The target was a Knr4/Smi1-like domain-containing protein from Vibrio.

Target sequence: MTRYTDLSPFLKDLSNFELDYREPLSEQNIEKIRNKYQGIPESYLDFLKELGAGLYFDGCIDMHRSPSFAEDVCSQVSEMASELKGTDAIVFGLFGDSYYYFVPSKNWAIYGEDHDFSDSYHVSNDSFEVFIRRAIEAHKQ

Starting minibinder sequence: SLREELARLEAFYGRQSRLFAAERHALERAPDFDMEEIRALEDERVTFRDEMRRRIREIEERLQ

All structures and binding changes described here were computational predictions, not experimental observations.

The first mutant combined Arg29→Leu, in the binder's first helix, with Arg49→His, in its second. Arg29 had formed a salt bridge with target Glu23, while Arg49 had bridged to target Glu113 and hydrogen-bonded to the Asp97 backbone. Computed binding went down sharply against the starting design, the initial reference. No reliable complex emerged, perhaps because both acidic sites lost a positive partner.

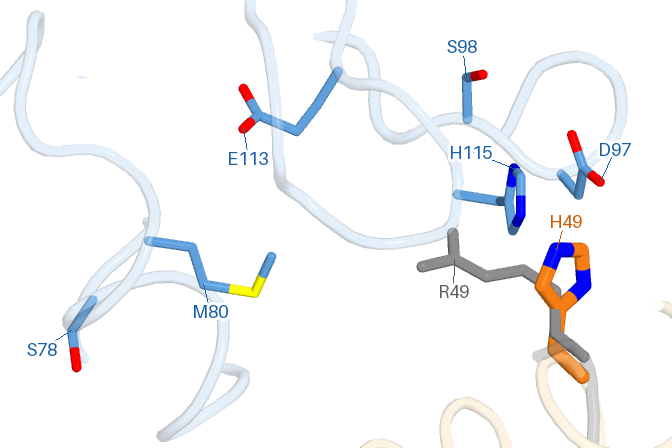
Arg49→His near target Asp97, Glu113 and His115, with the old side chain gray, the new one orange and target residues blue. The close-ups each come from a single predicted structure, whose polar contacts are dashed; the description keeps to bonds found in a majority of the models.

Arg18→Pro, Arg24→Met and Glu42→Arg replaced a salt bridge to target Asp58 and hydrogen bonds to target His64 and Tyr99, respectively. The set was predicted to be severely damaging, and the binder's placement became uncertain. Proline may have distorted the first helix, although the other changes could also have contributed.

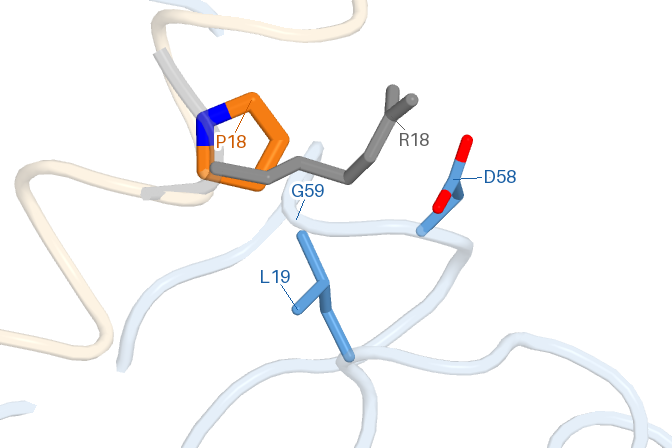
Arg18→Pro beside target Leu19, Asp58 and Gly59.

Arg45→Val and Val46→Ser altered neighbors in the second helix. Arg45 had rested on target Leu94 and hydrogen-bonded to Tyr99, which Val46 only grazed. Predicted affinity decreased greatly. Ser46 gained a hydrogen bond to target Gln76, but Val45 made no lasting contact, probably being too short.

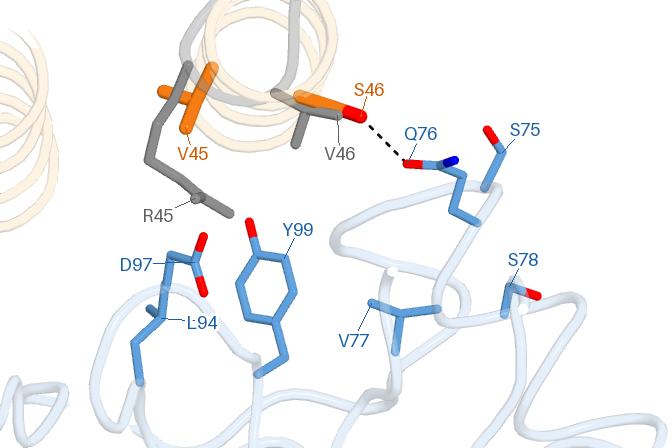
Val46→Ser and Arg45→Val near target Gln76, Leu94 and Tyr99.

Glu28→Tyr removed a hydrogen bond to the backbone of target Arg65, and Arg49→Tyr removed the arginine spanning target Asp97 and Glu113. Computed binding fell steeply, leaving no dependable pose. Neutral rings were presumably poor substitutes for flexible, charged side chains at one or both sites.

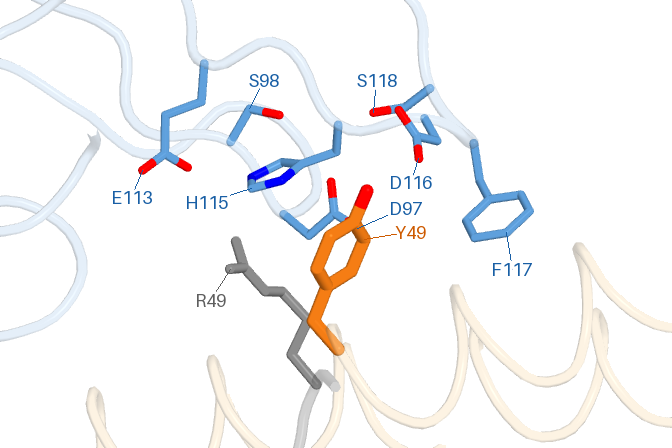
Arg49→Tyr near target Asp97, Ser98 and Glu113.

The next mutant carried His25→Arg, Arg29→Lys and Arg53→Leu. His25 had nestled against target Ala53, Gly54, Leu55 and His64, hydrogen-bonding to Tyr21 and Asp62. Binder Arg29 had paired with target Glu23, and Arg53 with target Asp97 and His115. A large decrease in affinity was predicted, and the complex could not be modelled with confidence. Arginine may have fitted the snug histidine site poorly, while leucine could not form a salt bridge.

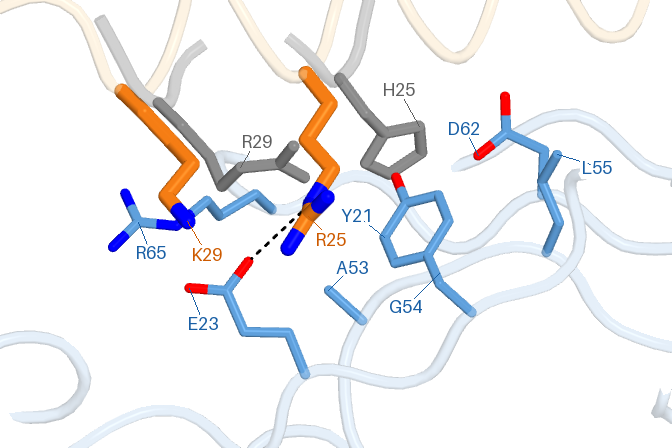
His25→Arg and Arg29→Lys near target Tyr21, Glu23, Leu55 and Asp62.

Arg45→Met and Arg53→Lys kept long side chains where the binder met target Leu94 and Tyr99, and Asp97 and His115, respectively. The pair was predicted to be highly damaging. Met45 still lay against Leu94 and Lys53 still bridged to Asp97, but the hydrogen bonds to Tyr99 and His115 disappeared, as did the salt bridge from binder Arg49 to target Glu113. Length or charge alone apparently could not sustain this polar network.

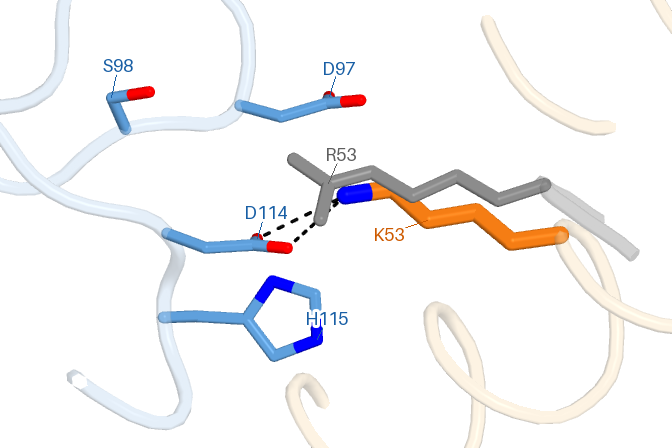
Arg53→Lys beside target Asp97 and His115.

Arg45→Val returned with Val46→Thr, again altering the residues facing target Leu94 and Tyr99. Computed binding dropped far below the reference, with no credible docking. Shortening residue 45 was the likely shared problem, whether serine or threonine lay next to it.

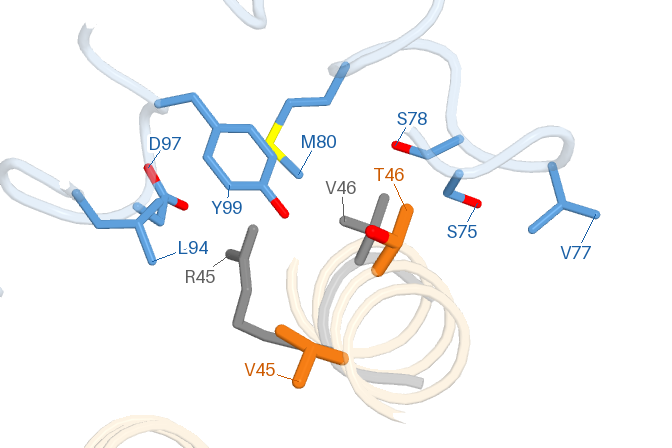
Val46→Thr and Arg45→Val near target Ser75, Leu94 and Tyr99.

Leu19→Trp, Arg24→Thr and Arg49→Tyr altered contacts with the target's own Leu19, its His64 and its Asp97/Glu113 pair, respectively. Predicted affinity decreased drastically. Without a trustworthy pose the cause remained unclear, although losing the charge at position 49 was a recurring suspect.

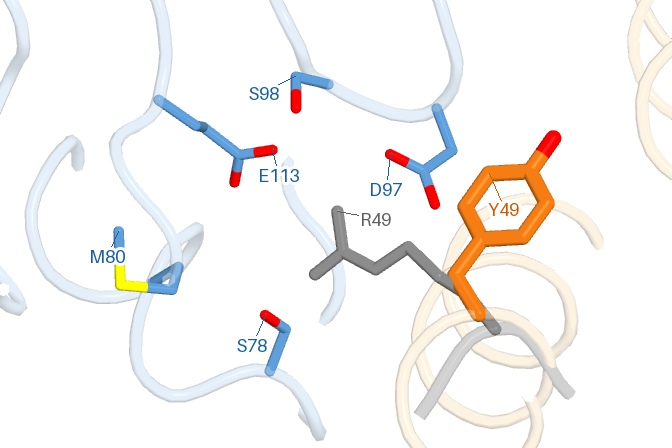
Arg49→Tyr near target Asp97 and Glu113, with the mutant superimposed on the earlier design's pose.

Ala21→Ser and Arg24→His lay a turn apart in the first helix, where alanine had touched target Leu55 and arginine had hydrogen-bonded to target His64. The combination was predicted to be advantageous and became the reference. Ser21 kept the Leu55 contact and added a hydrogen bond to target Asp62, while His24 leaned on His64. Binder Glu28 gained a bond to the target Ser66 backbone, although Arg45 lost its bond to target Tyr99. A small hydroxyl plausibly suited the space beside Asp62, but neither change was tested alone.

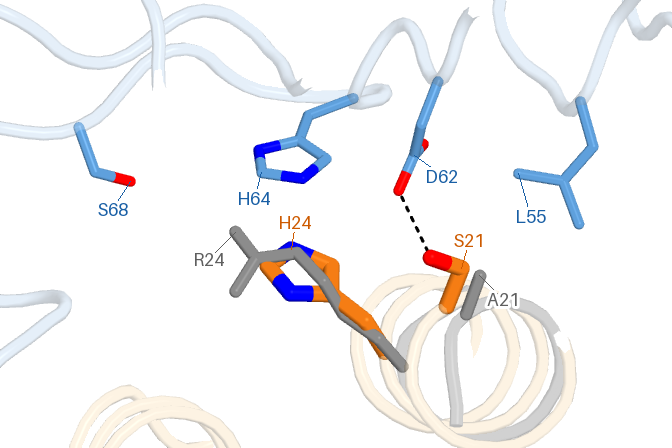
Ala21→Ser and Arg24→His near target Leu55, Asp62 and His64.

Ser21→Tyr replaced that serine, and Arg53→Thr replaced an arginine then contacting target Asp97 and Phe117. Computed binding went down heavily. The tyrosine reached target Leu94 and the Gly96 backbone but lacked the Asp62 bond, and binder His25 lost contact with target Leu55. Thr53 scarcely reached Asp97. Crowding at one site and a missing salt bridge at the other probably outweighed the new contacts.

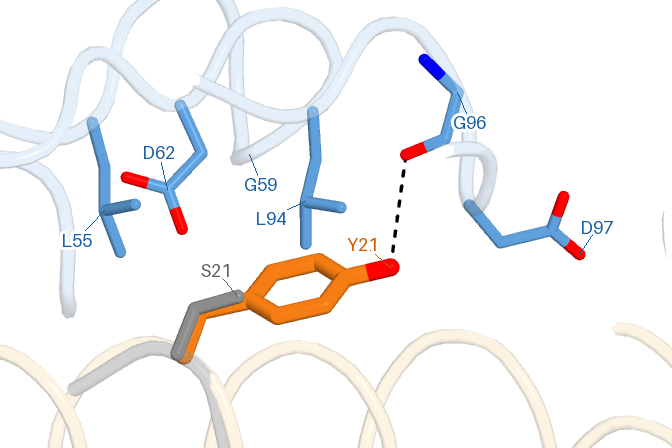
Ser21→Tyr among target Leu55, Asp62, Leu94 and Gly96.

Arg49→Glu and Arg53→His removed both arginines facing target Asp97. The predicted loss of affinity was large. The binder adopted a different pose in which neither new residue held a contact, suggesting that this acidic patch needed positive partners.

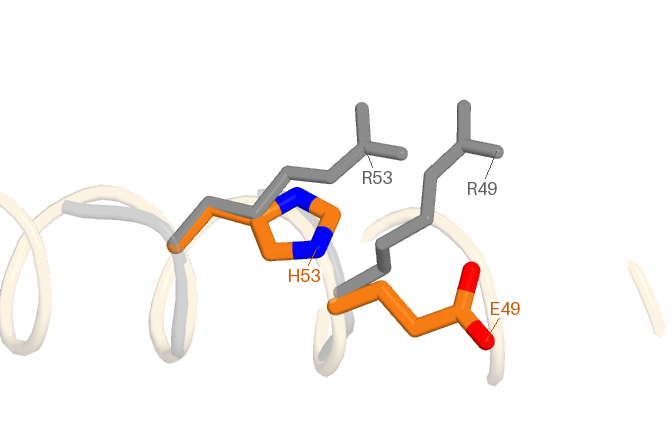
Arg49→Glu and Arg53→His with the old binder superimposed on the new pose and no target residue close enough to be drawn.

Phe12→Glu and Pro31→Glu altered first-helix and loop positions without stable target contacts, while Arg39→Lys altered a second-helix residue lying against target Asp72, Val73 and Ser75. Predicted affinity increased, and all three changes were carried into the new reference. Lys39 retained those contacts and hydrogen-bonded to the target Glu71 backbone, and the backbone of binder Glu42 bonded to target Tyr99. Lysine may have fitted better, but the new glutamates, though still out of contact, could have helped indirectly.

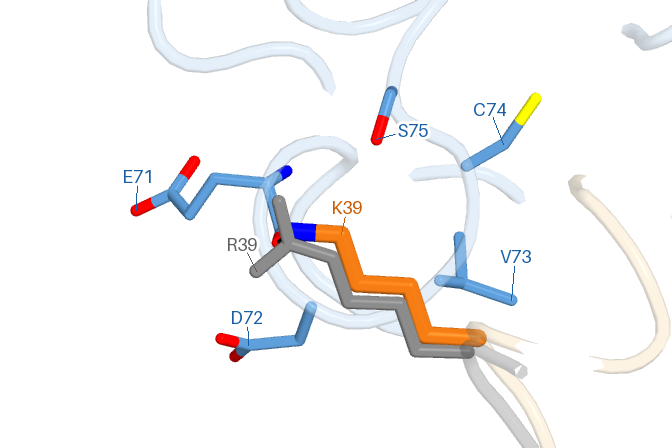
Arg39→Lys beside target Glu71, Asp72, Val73 and Ser75.

His24→Asn, Glu28→Leu and Lys39→Val affected the contacts with target His64, the Arg65/Ser66 backbone and the Glu71–Ser75 stretch, respectively. Together they were predicted to be very damaging. Each replacement merely brushed the target. Leucine and valine side chains could not hydrogen-bond to its backbone, which probably explained part of the loss.

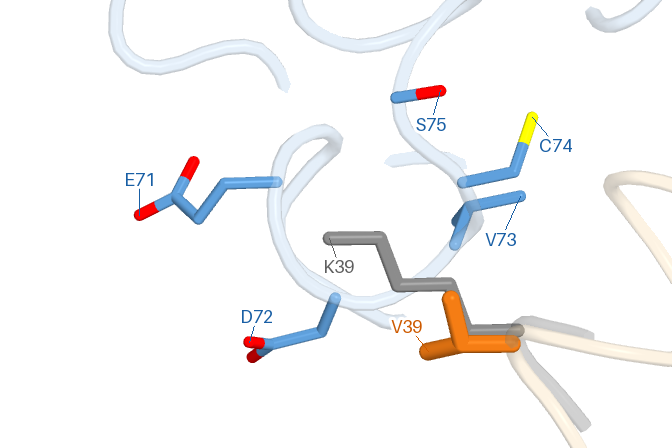
Lys39→Val beside target Glu71, Asp72, Val73 and Cys74.

Arg18→Tyr, Ala22→Tyr and Arg49→Ile replaced residues that had bridged to target Asp58, touched target Leu19 and bridged to target Glu113, respectively. Computed binding went down. Tyr18 spread over target Phe17, Leu55, Asp58 and Gly59 and hydrogen-bonded to Asp20, Tyr22 stayed on target Leu19, and Ile49 only rested against target Asp97. The added packing seemingly did not repay the lost salt bridges.

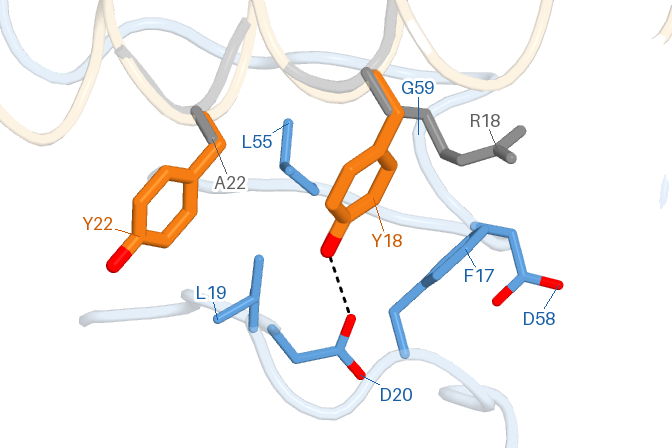
Arg18→Tyr and Ala22→Tyr near target Phe17, Leu19, Asp20 and Asp58.

Lys39→Arg reverted the residue bonded to target Glu71, and Arg45→Val shortened the one on target Leu94. Predicted affinity decreased steeply, and no convincing pose remained. Since earlier references had docked with Arg39, Val45 was the likelier cause.

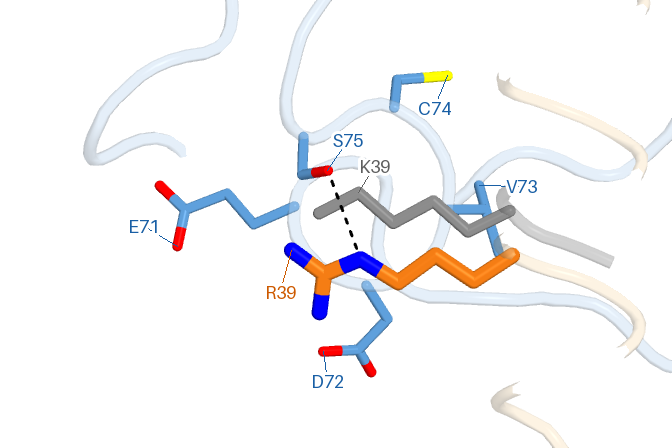
Lys39→Arg beside target Glu71, Asp72, Val73 and Ser75.

Ser21→Val, Glu28→Trp and Val46→Ile altered residues contacting target Leu55 and Asp62, His64 to Ser66, and Gln76 and Tyr99, respectively. The mutant was predicted to bind far more weakly and could not be placed reliably. Losing the serine and glutamate hydrogen bonds, or adding bulk, may have been responsible.

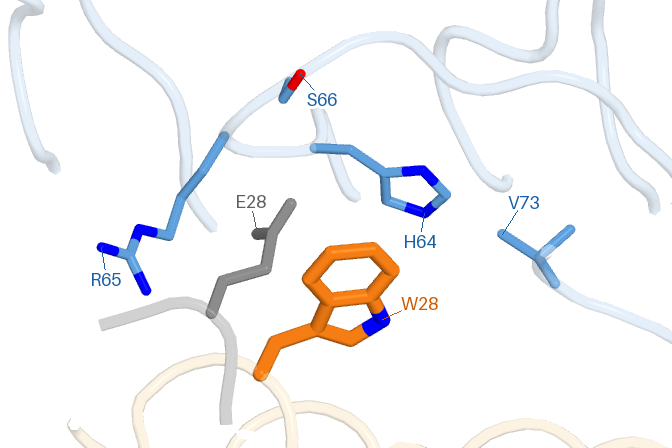
Glu28→Trp near target His64, Arg65 and Ser66.

Tyr13→Leu removed a first-helix hydrogen bond to target Asp97, and Ser17→Thr altered a nearby residue with no persistent contact. The pair was predicted to be tolerated, with essentially unchanged binding, and the reference was retained. Leu13 hardly met Asp97, but Thr17 settled against it, and binder Arg45 hydrogen-bonded to the target's Asp97 backbone and Tyr99. These gains may have offset the loss.

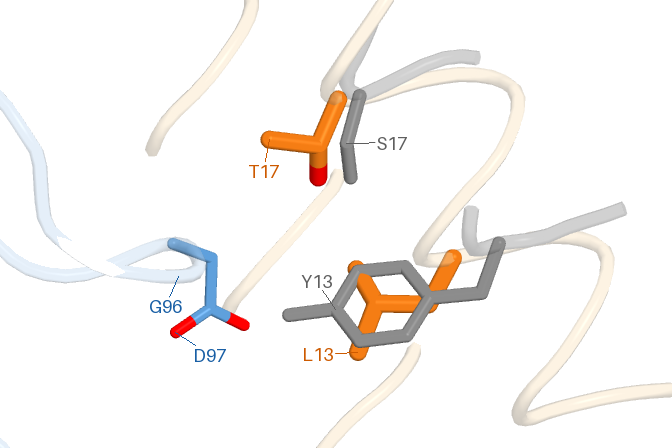
Tyr13→Leu and Ser17→Thr near target Gly96 and Asp97.

Leu19→Ile altered a marginal contact with target Leu19, while Arg29→Phe and Arg49→Tyr removed the salt bridges to target Glu23 and Glu113. Computed binding went down by a wide margin. Ile19 remained peripheral, Phe29 lay against target Tyr21, Glu23 and Arg65, and Tyr49 against target Asp97. Aromatic packing again appeared a poor exchange for charge pairing.

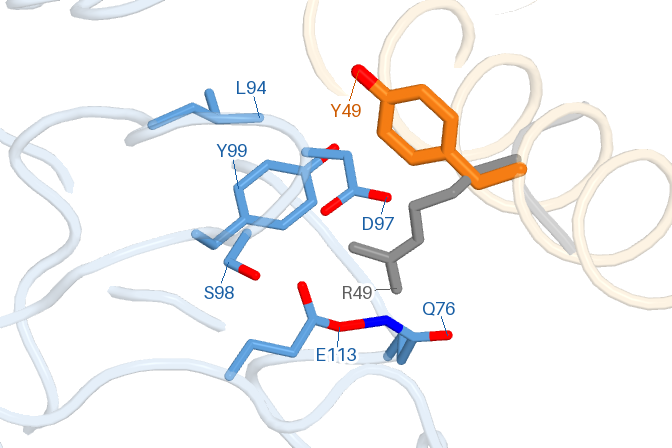
Arg49→Tyr near target Asp97, Tyr99 and Glu113.

Leu19→Ser altered the same marginal contact, and Arg49→Glu reversed the charge facing target Asp97 and Glu113. Predicted affinity decreased. Ser19 still only skimmed the target, whereas Glu49 brought a negative charge close to Asp97, making repulsion and the missing salt bridge the probable causes.

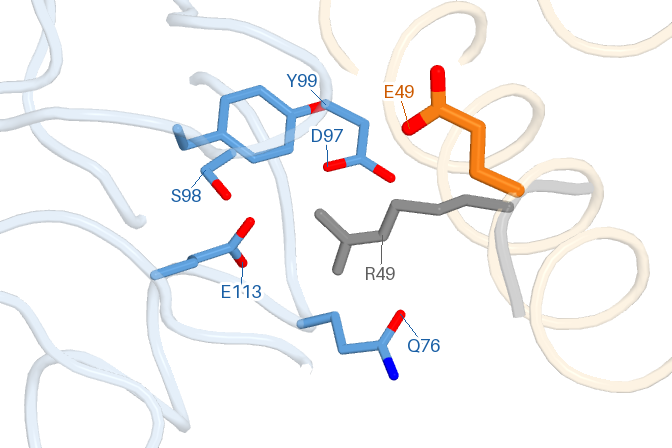
Arg49→Glu near target Asp97, Ser98 and Glu113.

The best design overall was therefore the reference carrying Phe12→Glu, Ala21→Ser, Arg24→His, Pro31→Glu and Arg39→Lys. Its interface was modelled with confidence, and its predicted binding was far stronger than that of the starting design.

Final minibinder sequence: SLREELARLEAEYGRQSRLFSAEHHALERAEDFDMEEIKALEDERVTFRDEMRRRIREIEERLQ

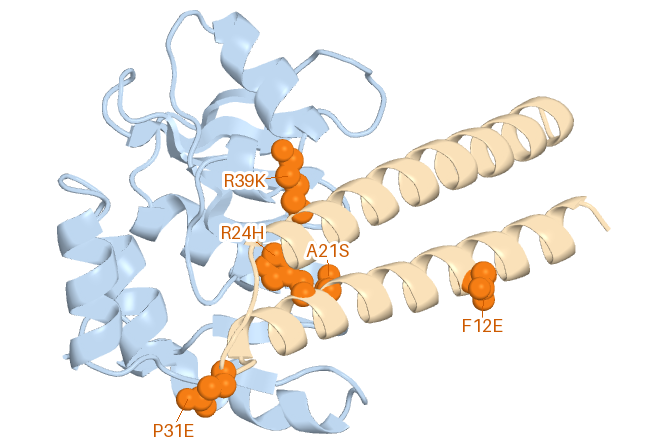
The final complex, with the target pale blue, the binder pale orange and side chains differing from the start shown as orange spheres.

Taken together, the predictions favored long, positive side chains opposite the target's acidic residues: binder Arg18 at Asp58, Arg29 at Glu23, Arg49 at Asp97 and Glu113, and Arg53 at Asp97 and His115. Position 49 was the most thoroughly probed, and every mutant replacing it lost computed binding, although always alongside other changes. In the first helix, the favored arrangement placed a small, polar Ser21 and a closely fitted His25 at target Leu55 and Asp62, His24 against target His64, and Glu28 at the target's Arg65/Ser66 backbone. In the second, Lys39, Glu42 and Asp43 supplied hydrogen bonds to target Glu71, Tyr99 and Ser75, respectively, while Arg45 reached target Leu94 and Val46 lay against target Gln76 and Tyr99. Binder Tyr13 appeared replaceable, at least together with Ser17→Thr. The predictions disfavored mutants that put negative charge near target Asp97, shortened binder residue 45, enlarged residue 21, introduced proline into the first helix, or traded salt bridges and bonds to the target backbone for hydrophobic bulk.